# Mutating a helical minibinder against a cupin domain

The binder covered a patch of strands and loops on a cupin type-2 domain-containing protein from Bacteroidota. Valine, leucine and proline side chains gave this surface a hydrophobic middle, with glutamates around it and a glycine and serine to one side.

Target sequence: MSSNSFLRLKEDILEKELVPGFNARLIHTDEVTIGHVQAQKGSVLPEHQHPHQQVTNVISGKLSMTVDGKTKICEAGDAVVIPGNTPHSAEALTDCYLIDVFHPVREDYK

Starting binder, 73 residues: NQDAEDARRAKKAIVEFRAEIARIQAMTDPEEKKAAARDLFRRVFAAYQRYGKKNPRARRILLREFRILFKLL

The two are predicted to dock like this:
């Protein structure tokens, strides 16, 4: 499994509950963590920060993102760039599917 | 009216959550503390969904409680 370049999310990667309503399947390399995130309508990822740079890509749904006190409603095709150590939060206005990219690796997610 | 009653229920819930947070923060077993924090997070989330849209004060307090509990997860 770990020596295989080919991953099948549902079969090879366990789902991790970040908070109630935000569930992620996490892929870790030597350099990055990629999170495939399902967010339930109405769920909140509370304001927090981490040293890792982050790009949140909205694949489907509507997500209210707050970054450094500025709030935008993001939709499919939108991306949010969050510099390291920048406070941010999210609220799912619908069910959402997101792809989060972190650099460096989120060791705390392992 | 319903808005006034909801404001009273929100205030009562917030007082109860504050006490629960203090209890959880005083726990010494890390696994019990995490489990209790996750359970309370779900209850705060339910209150947020029910009261947060029409009550800005409750919304702000509940969001703070989310942040406190998130650090315990």
């Amino acid at each position: 499994m770990s020596s295989n370049s080919f991953l099948r999310l549902k079969e090879d990667i366990l789902e991790k509950e970040l908070v109630p309503g935000f569930n992620a399947r996490l892929i870790h390399t030597d350099e990055v963590t990629i999170g495939h995130v399902q967010a339930q309508k109405g769920s909140v990822l509370p304001e927090h920060q981490h040293p890792h740079q982050q790009v949140t890509n909205v694949i489907s749904g509507k997500l209210s993102m707050t970054v450094d006190g500025k709030t935008k409603i993001c939709e499919a095709g939108d991306a949010v760039v969050i510099p390291g150590n920048t406070p941010h939060s999210a609220e799912a206005l619908t069910d959402c599917y997101l792809i989060d990219v972190f650099h460096p690796v989120r060791e705390d997610y392992k | 009216n319903q808005d006034a009653e909801d404001a009273r229920r929100a205030k009562k819930a917030i007082v109860e959550f504050r006490a629960e947070i203090a209890r959880i923060q005083a726990m010494t077993d890390p696994e019990e503390k995490k489990a209790a924090a996750r359970d309370l997070f779900r209850r705060v989330f339910a209150a947020y969904q029910r009261y947060g849209k029409k009550n800005p004060r409750a919304r702000r307090i509940l969001l703070r409680e989310f942040r406190i509990l998130f650090k315990l997860l």

The binder's helix 2 lay across the target's E17, V19, P20 and G42 to V44, while helix 3 covered target residues V44 to H48; both helices reached the target's E91. All structures and effects on binding described here were computed, not measured. Each trial was made from, and compared with, the best design so far, called the reference.

## Trial 1: I61T

Against the reference, the I61T variant was predicted to tie on affinity. Neither isoleucine nor threonine at this helix 3 position made lasting contact with the target, which probably explains the indifference. The starting design remained the reference.

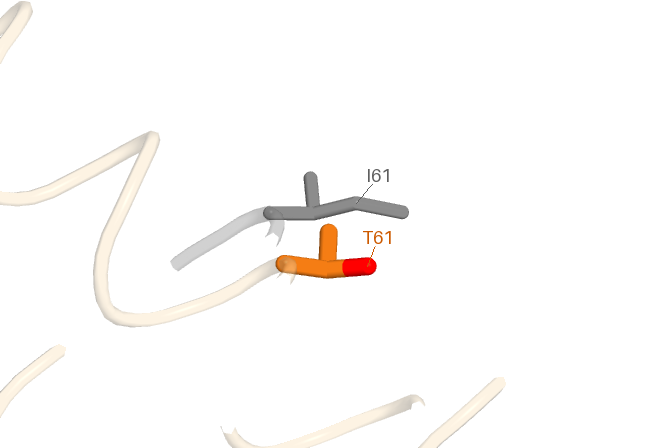
The binder's I61T, with no target residue near enough to draw; close-ups show old side chains in gray, new ones in orange and target residues in blue. The close-ups each come from a single predicted structure, whose polar contacts are dashed; the text goes by what most predictions agree on, which may be fewer bonds.

## Trial 2: Y48K+Q49N

Introduced into helix 2, Y48K+Q49N left the predicted affinity about the same. Y48 had rested against the target's V44 and E91, hydrogen bonding to the latter. Lysine kept the V44 contact, formed a salt bridge with E91 and hydrogen bonded to the target's G42 backbone. N49 settled against G42, which glutamine had only grazed. The rearrangement brought no net gain, and the pair was not kept.

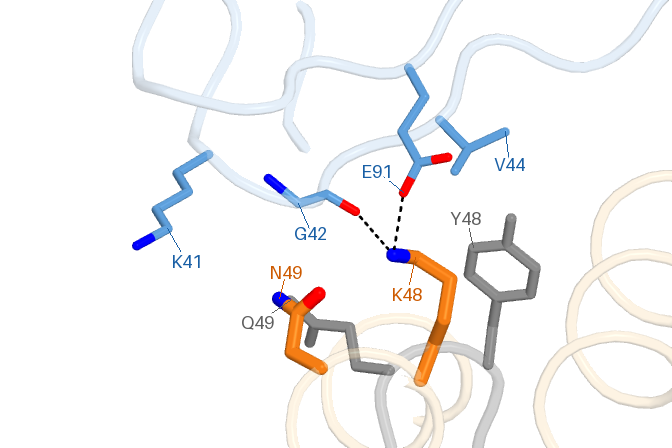
Y48K+Q49N beside the target's K41, G42, V44 and E91.

## Trial 3: Q49N

With Q49N alone, modelled binding was essentially unchanged. The shorter amide lay against the target's G42 and hydrogen bonded to its backbone, while the binder's L73 picked up the target's V19. These added contacts did not translate into an advantage, so the reference stood.

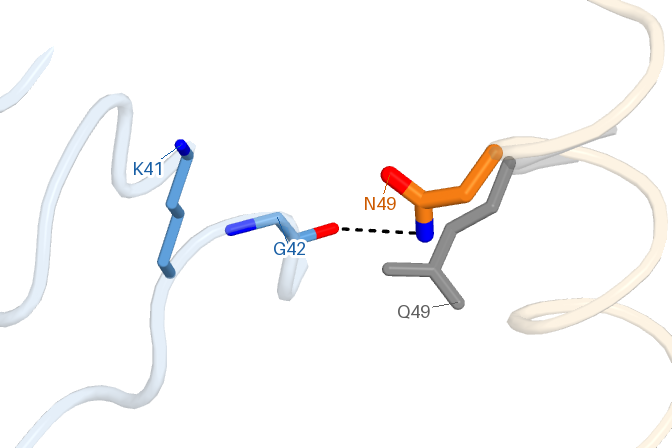
Q49N beside the target's K41 and G42.

## Trial 4: F41Y+F45D

The F41Y+F45D variant lost heavily on predicted affinity, and could not be placed reliably on the target. In helix 2, F41 had covered the target's V19, P20 and P46, and F45 its G42 and S43. Putting a hydroxyl and a carboxylate there may have cost too much in displaced water, though their effects could not be separated. Both were dropped.

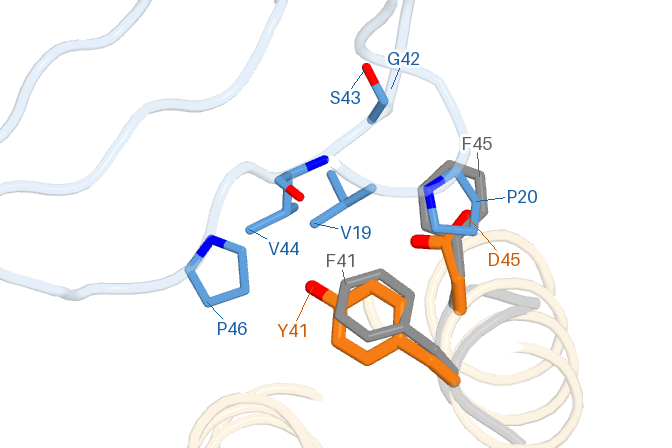
F41Y+F45D laid onto the earlier pose, with the target's V19, P20, G42, S43, V44 and P46.

## Trial 5: L63V+L73W

Together, L63V+L73W severely compromised the computed affinity and left the binding mode uncertain. L63, in helix 3, had only brushed the target's V44, and the terminal L73 its L18 and V19. Such light contacts did not explain so large a loss, and either mutation could have been responsible. Both leucines stayed.

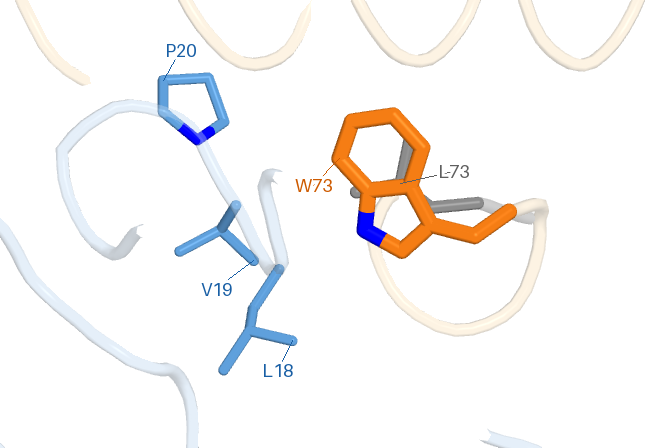
L73W laid onto the earlier pose, with the target's L18, V19 and P20.

## Trial 6: F45L

For the F45L variant, predicted binding improved greatly. Phenylalanine had lain over the target's G42 and S43, whereas leucine rested on S43 alone. The binder's Q49 now hydrogen bonded to the G42 backbone, and its L73 met the target's V19. A smaller but still hydrophobic side chain plausibly let the helix seat better on this stretch of strand. F45L became the reference.

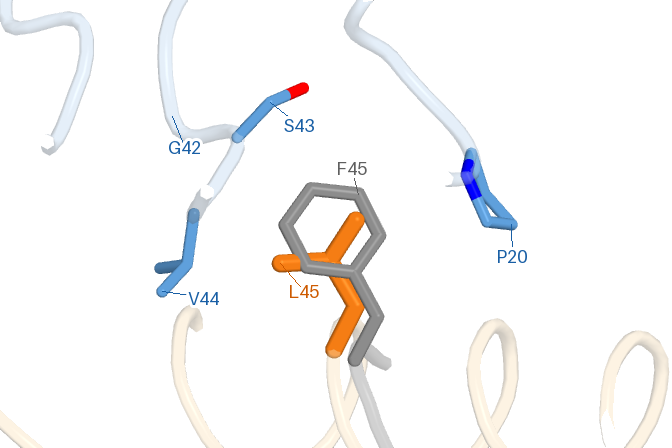
F45L with the target's P20, G42, S43 and V44.

## Trial 7: Y48K

Against the new reference, Y48K lost on predicted affinity. Lysine again touched the target's V44, paired with E91 and bonded to the G42 backbone, while the binder's Q49 switched its hydrogen bond from the target's G42 to K41. A flexible chain with a salt bridge was apparently no match, in this background, for a ring offering both a broad face and a hydroxyl. Tyrosine was retained.

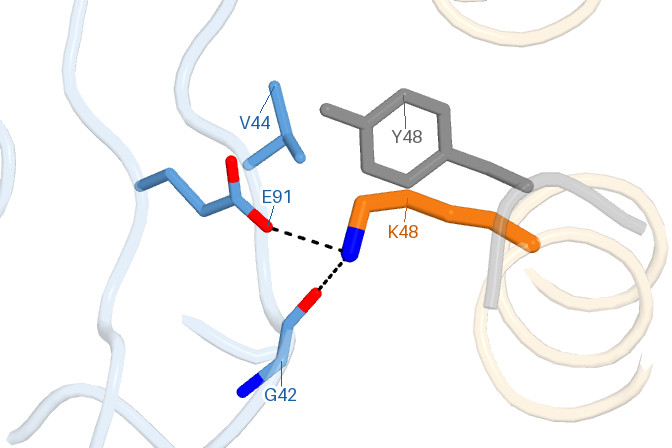
Y48K with the target's G42, V44 and E91.

## Trial 8: F41W+Y48L

Introduced into the binder, F41W+Y48L lowered the modelled affinity. Tryptophan covered the same target residues as phenylalanine: V19, P20 and P46. Leucine at 48, however, scarcely reached the target's V44 and gave up E91 altogether. The contacts pointed toward position 48, but a cost from the larger ring at 41 could not be excluded. Neither was kept.

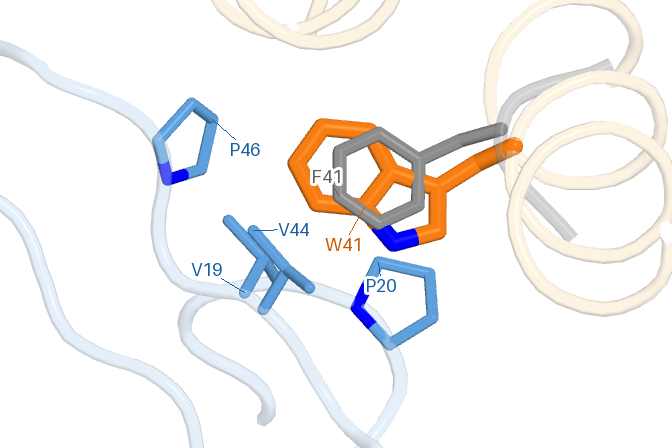
F41W with the target's V19, P20, V44 and P46.

## Trial 9: L63G

With L63G, predicted binding deteriorated sharply. Only a glancing contact with the target's V44 disappeared, and the binder's L45 gained one with that same valine, so the contacts hardly accounted for the result. Glycine is a poor helix former, and removing the leucine may have loosened helix 3 or its support of the interface. The mutation was discarded.

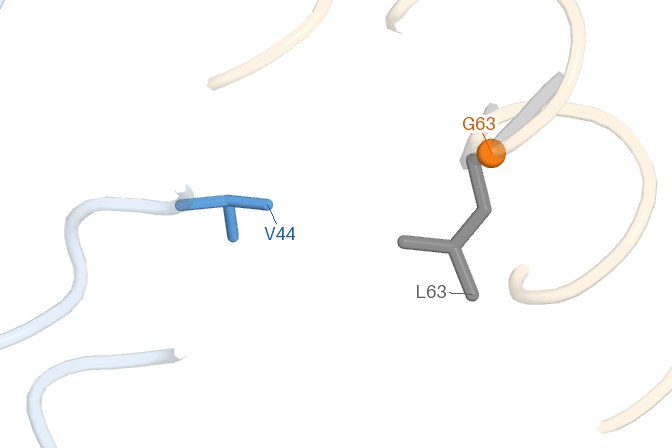
L63G near the target's V44.

## Trial 10: Y48W+L63R

The Y48W+L63R variant fell far behind the reference on computed affinity. Tryptophan reproduced tyrosine's contacts with the target's V44 and E91, hydrogen bond included, while arginine found no stable partner on the target. Given L63G, the loss of leucine was a reasonable suspect, although tryptophan was never tested alone. The reference was unchanged.

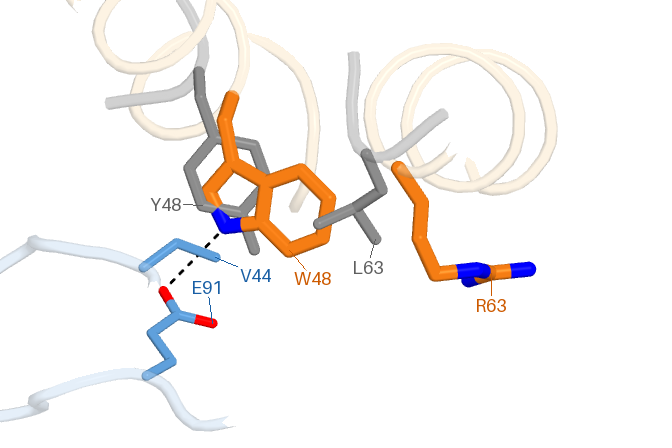
Y48W+L63R with the target's V44 and E91.

## Trial 11: R42N+F66Y

The combination R42N+F66Y gave a much poorer predicted affinity, with no dependable placement of the binder. R42, in helix 2, had formed a salt bridge with the target's E17 and leaned on P20; asparagine lacks both its charge and its reach. F66Y added a hydroxyl to a helix 3 ring that had covered the target's V44 and P46. Either could have hurt, and both were set aside.

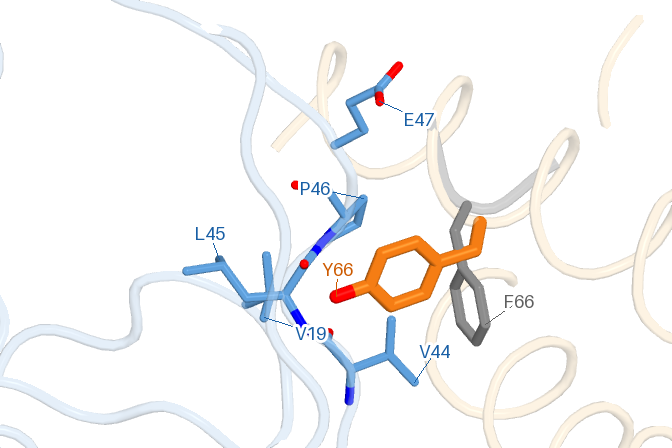
F66Y laid onto the earlier pose, with the target's V19, V44, L45, P46 and E47.

## Trial 12: R38K+F41I

For R38K+F41I, modelled binding worsened greatly, and the complex had no convincing arrangement. Lysine kept the charge with which R38, in helix 2, had engaged the target's E17, but with less reach. Isoleucine, branched close to the backbone, may have fitted poorly over the target's V19, P20 and P46. The cause remained unresolved, and neither mutation was adopted.

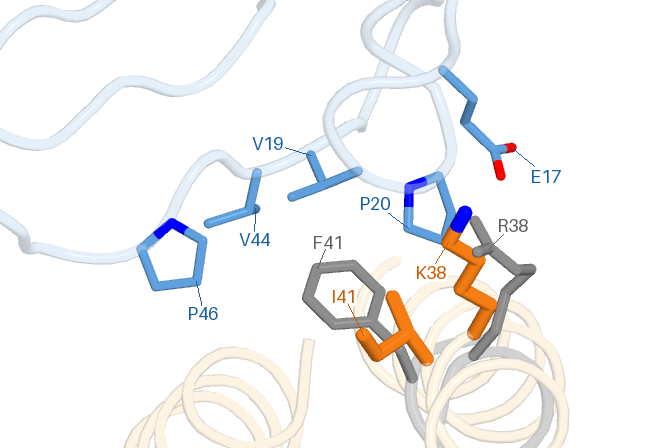
R38K+F41I with the target's E17, V19, P20, V44 and P46.

## Trial 13: L73E

Against the reference, L73E lost by a wide margin on predicted affinity. The terminal leucine had sat against the target's V19, and glutamate made no lasting contact. A new salt bridge between the binder's K53 and the target's E91 did not compensate. A carboxylate presumably suited neither the valine nor the acidic surface nearby, and leucine stayed.

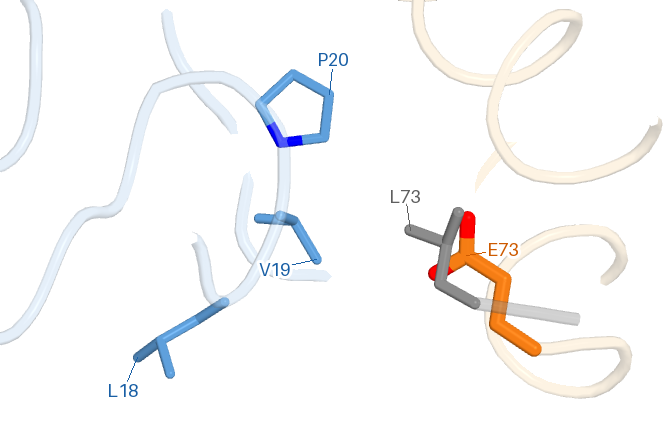
L73E with the target's L18, V19 and P20.

## Trial 14: F70I

Introduced into helix 3, F70I cut the computed affinity drastically. The ring had spanned the target's V19, L45, P46 and H48, whereas isoleucine reached only V19. The binder shifted: its R42 left the target's E17 and P20, while its R59 and L63 moved onto the target's E47. F70 thus appeared to be an anchor that held the whole binder in register, and it was retained.

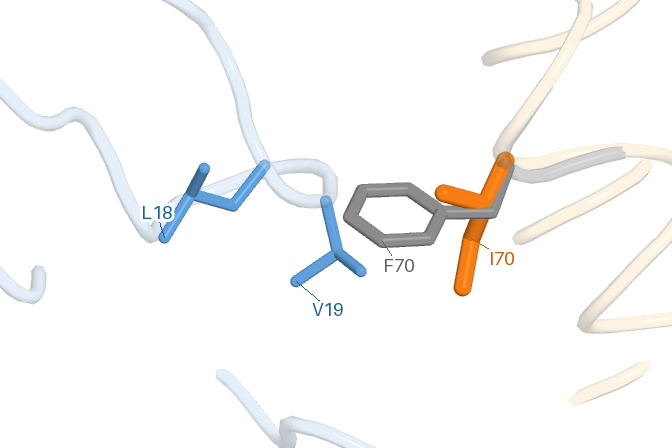
F70I with the target's L18 and V19, the old binder laid onto the new pose.

## Trial 15: L45T

For the binder's L45T, predicted binding became much weaker. Leucine had rested on the target's S43, but threonine only skimmed G42 and S43. Shrinking the side chain had evidently gone too far: phenylalanine seemed too bulky, and threonine too short and polar. Leucine remained.

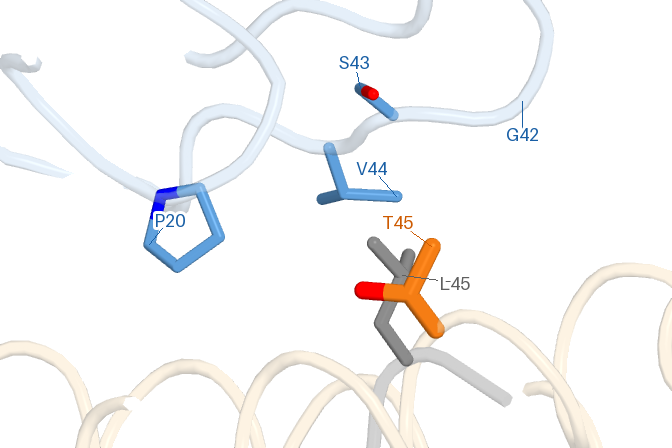
The binder's L45T with the target's P20, G42, S43 and V44.

## Trial 16: Q49L

The Q49L variant trailed the reference on modelled affinity. Leucine lay against the target's G42 but could not replace glutamine's hydrogen bond to its backbone. With no side chain of its own, glycine leaves its main chain accessible, which probably favored an amide partner. The mutation was not kept.

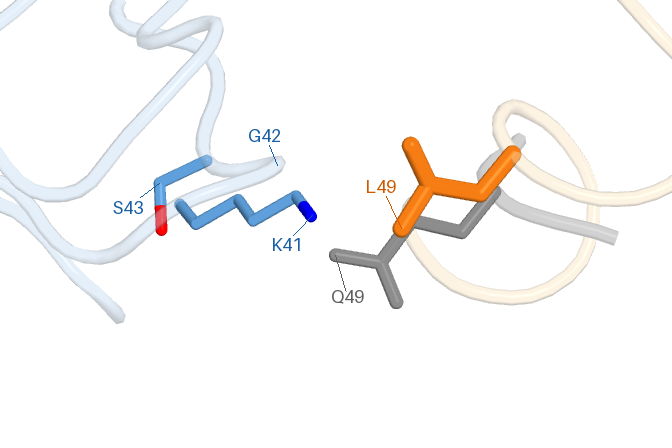
Q49L with the target's K41, G42 and S43.

## Trial 17: Q49N+F66L

Introduced together, Q49N+F66L improved the predicted affinity. Asparagine preserved the hydrogen bond to the target's G42 and added close packing against it. L66 kept the target's V44 but relinquished P46, and the binder's L45 also reached V44, suggesting a snugger fit around that valine. Q49N alone had been neutral, but that was before F45L, so neither mutation could take sole credit. Both were carried into the new reference.

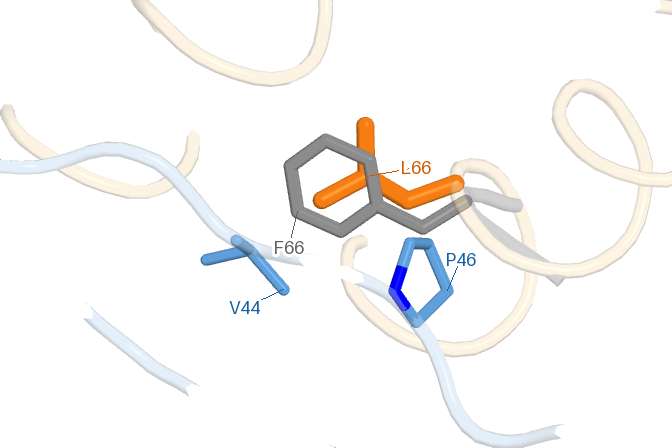
F66L with the target's V44 and P46.

## Trial 18: F41Y+L45E

With F41Y+L45E in the binder, expected binding deteriorated badly, and no trustworthy complex emerged. Glutamate replaced a leucine that now touched the target's S43 and V44, while tyrosine brought a hydroxyl toward its V19, P20 and P46. This echoed trial 4, but both trials combined F41Y with an acid at 45, so the individual costs stayed unknown. The pair was dropped.

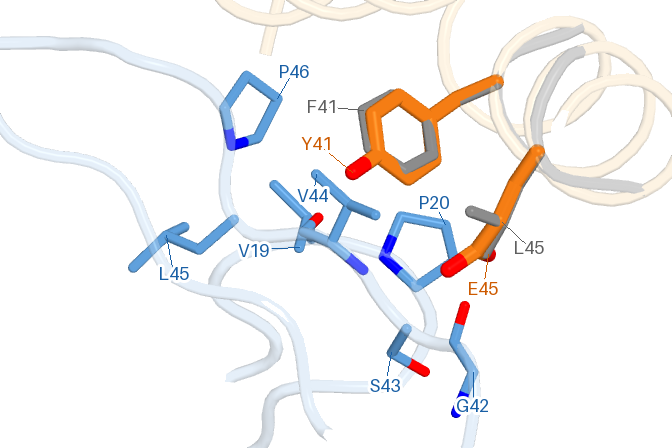
The binder's F41Y+L45E laid onto the earlier pose, with the target's V19, P20, G42, S43, V44, L45 and P46.

## Trial 19: R38M+F41L

Against the reference, R38M+F41L roughly tied on predicted affinity. Methionine gave up the salt bridge to the target's E17 but lay along E17, V19 and P20, while L41 held only P20. The binder's R67 also lost its salt bridge to the target's E47, and its L73 lost V19. Methionine may have covered some of the surface that the ring vacated. The reference was kept.

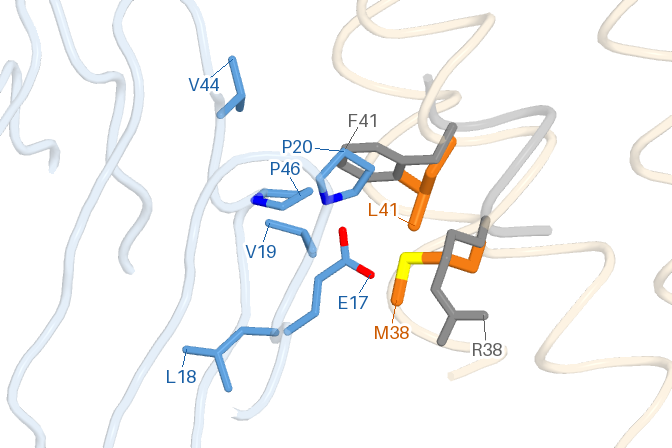
R38M+F41L with the target's E17, L18, V19, P20, V44 and P46.

## What the target wants from a binder

The best design carried F45L+Q49N+F66L. Its interface was modelled with confidence, and it was predicted to bind far better than the start.

Final sequence: NQDAEDARRAKKAIVEFRAEIARIQAMTDPEEKKAAARDLFRRVLAAYNRYGKKNPRARRILLRELRILFKLL

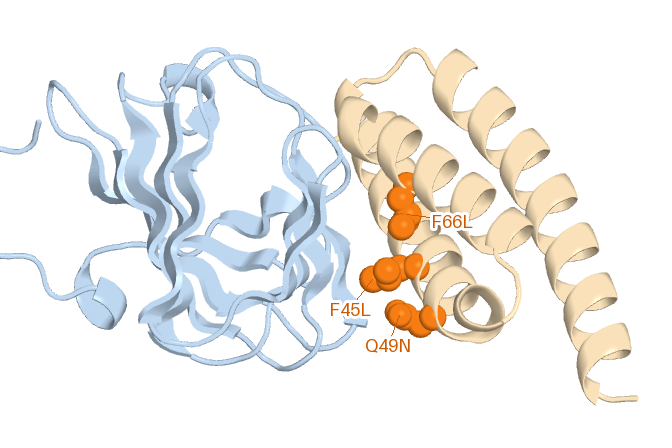
The final complex, with the target in pale blue, the binder in pale orange and the side chains that differ from the start as orange spheres.

The predictions favored hydrophobic cover over the target's V19, P20, V44 and P46. In the binder, that meant a broad ring at 70, phenylalanine at 41 (or leucine, alongside M38), and leucines at 45 and 73. Leucine also suited 66, at least together with N49, and L63 was worth keeping despite its slight contact.

Around that center, the predictions favored Y48 bridging the target's V44 and E91, and an amide at 49 for the target's G42 backbone. The binder's R38, R42, R59 and R67 met the acidic rim at E17, E91 and E47, though none was tested alone, and the charge at 38 was dispensable in one pairing.

The changes they disfavored were shrinking the binder's F70, putting glycine at 63, making 45 short and polar, placing an acid at 73, and removing the hydrogen-bonding group at 49. Acids at 45 also fared badly, though only tested with F41Y. An extra salt bridge was no reliable substitute for a well-fitted hydrophobic side chain.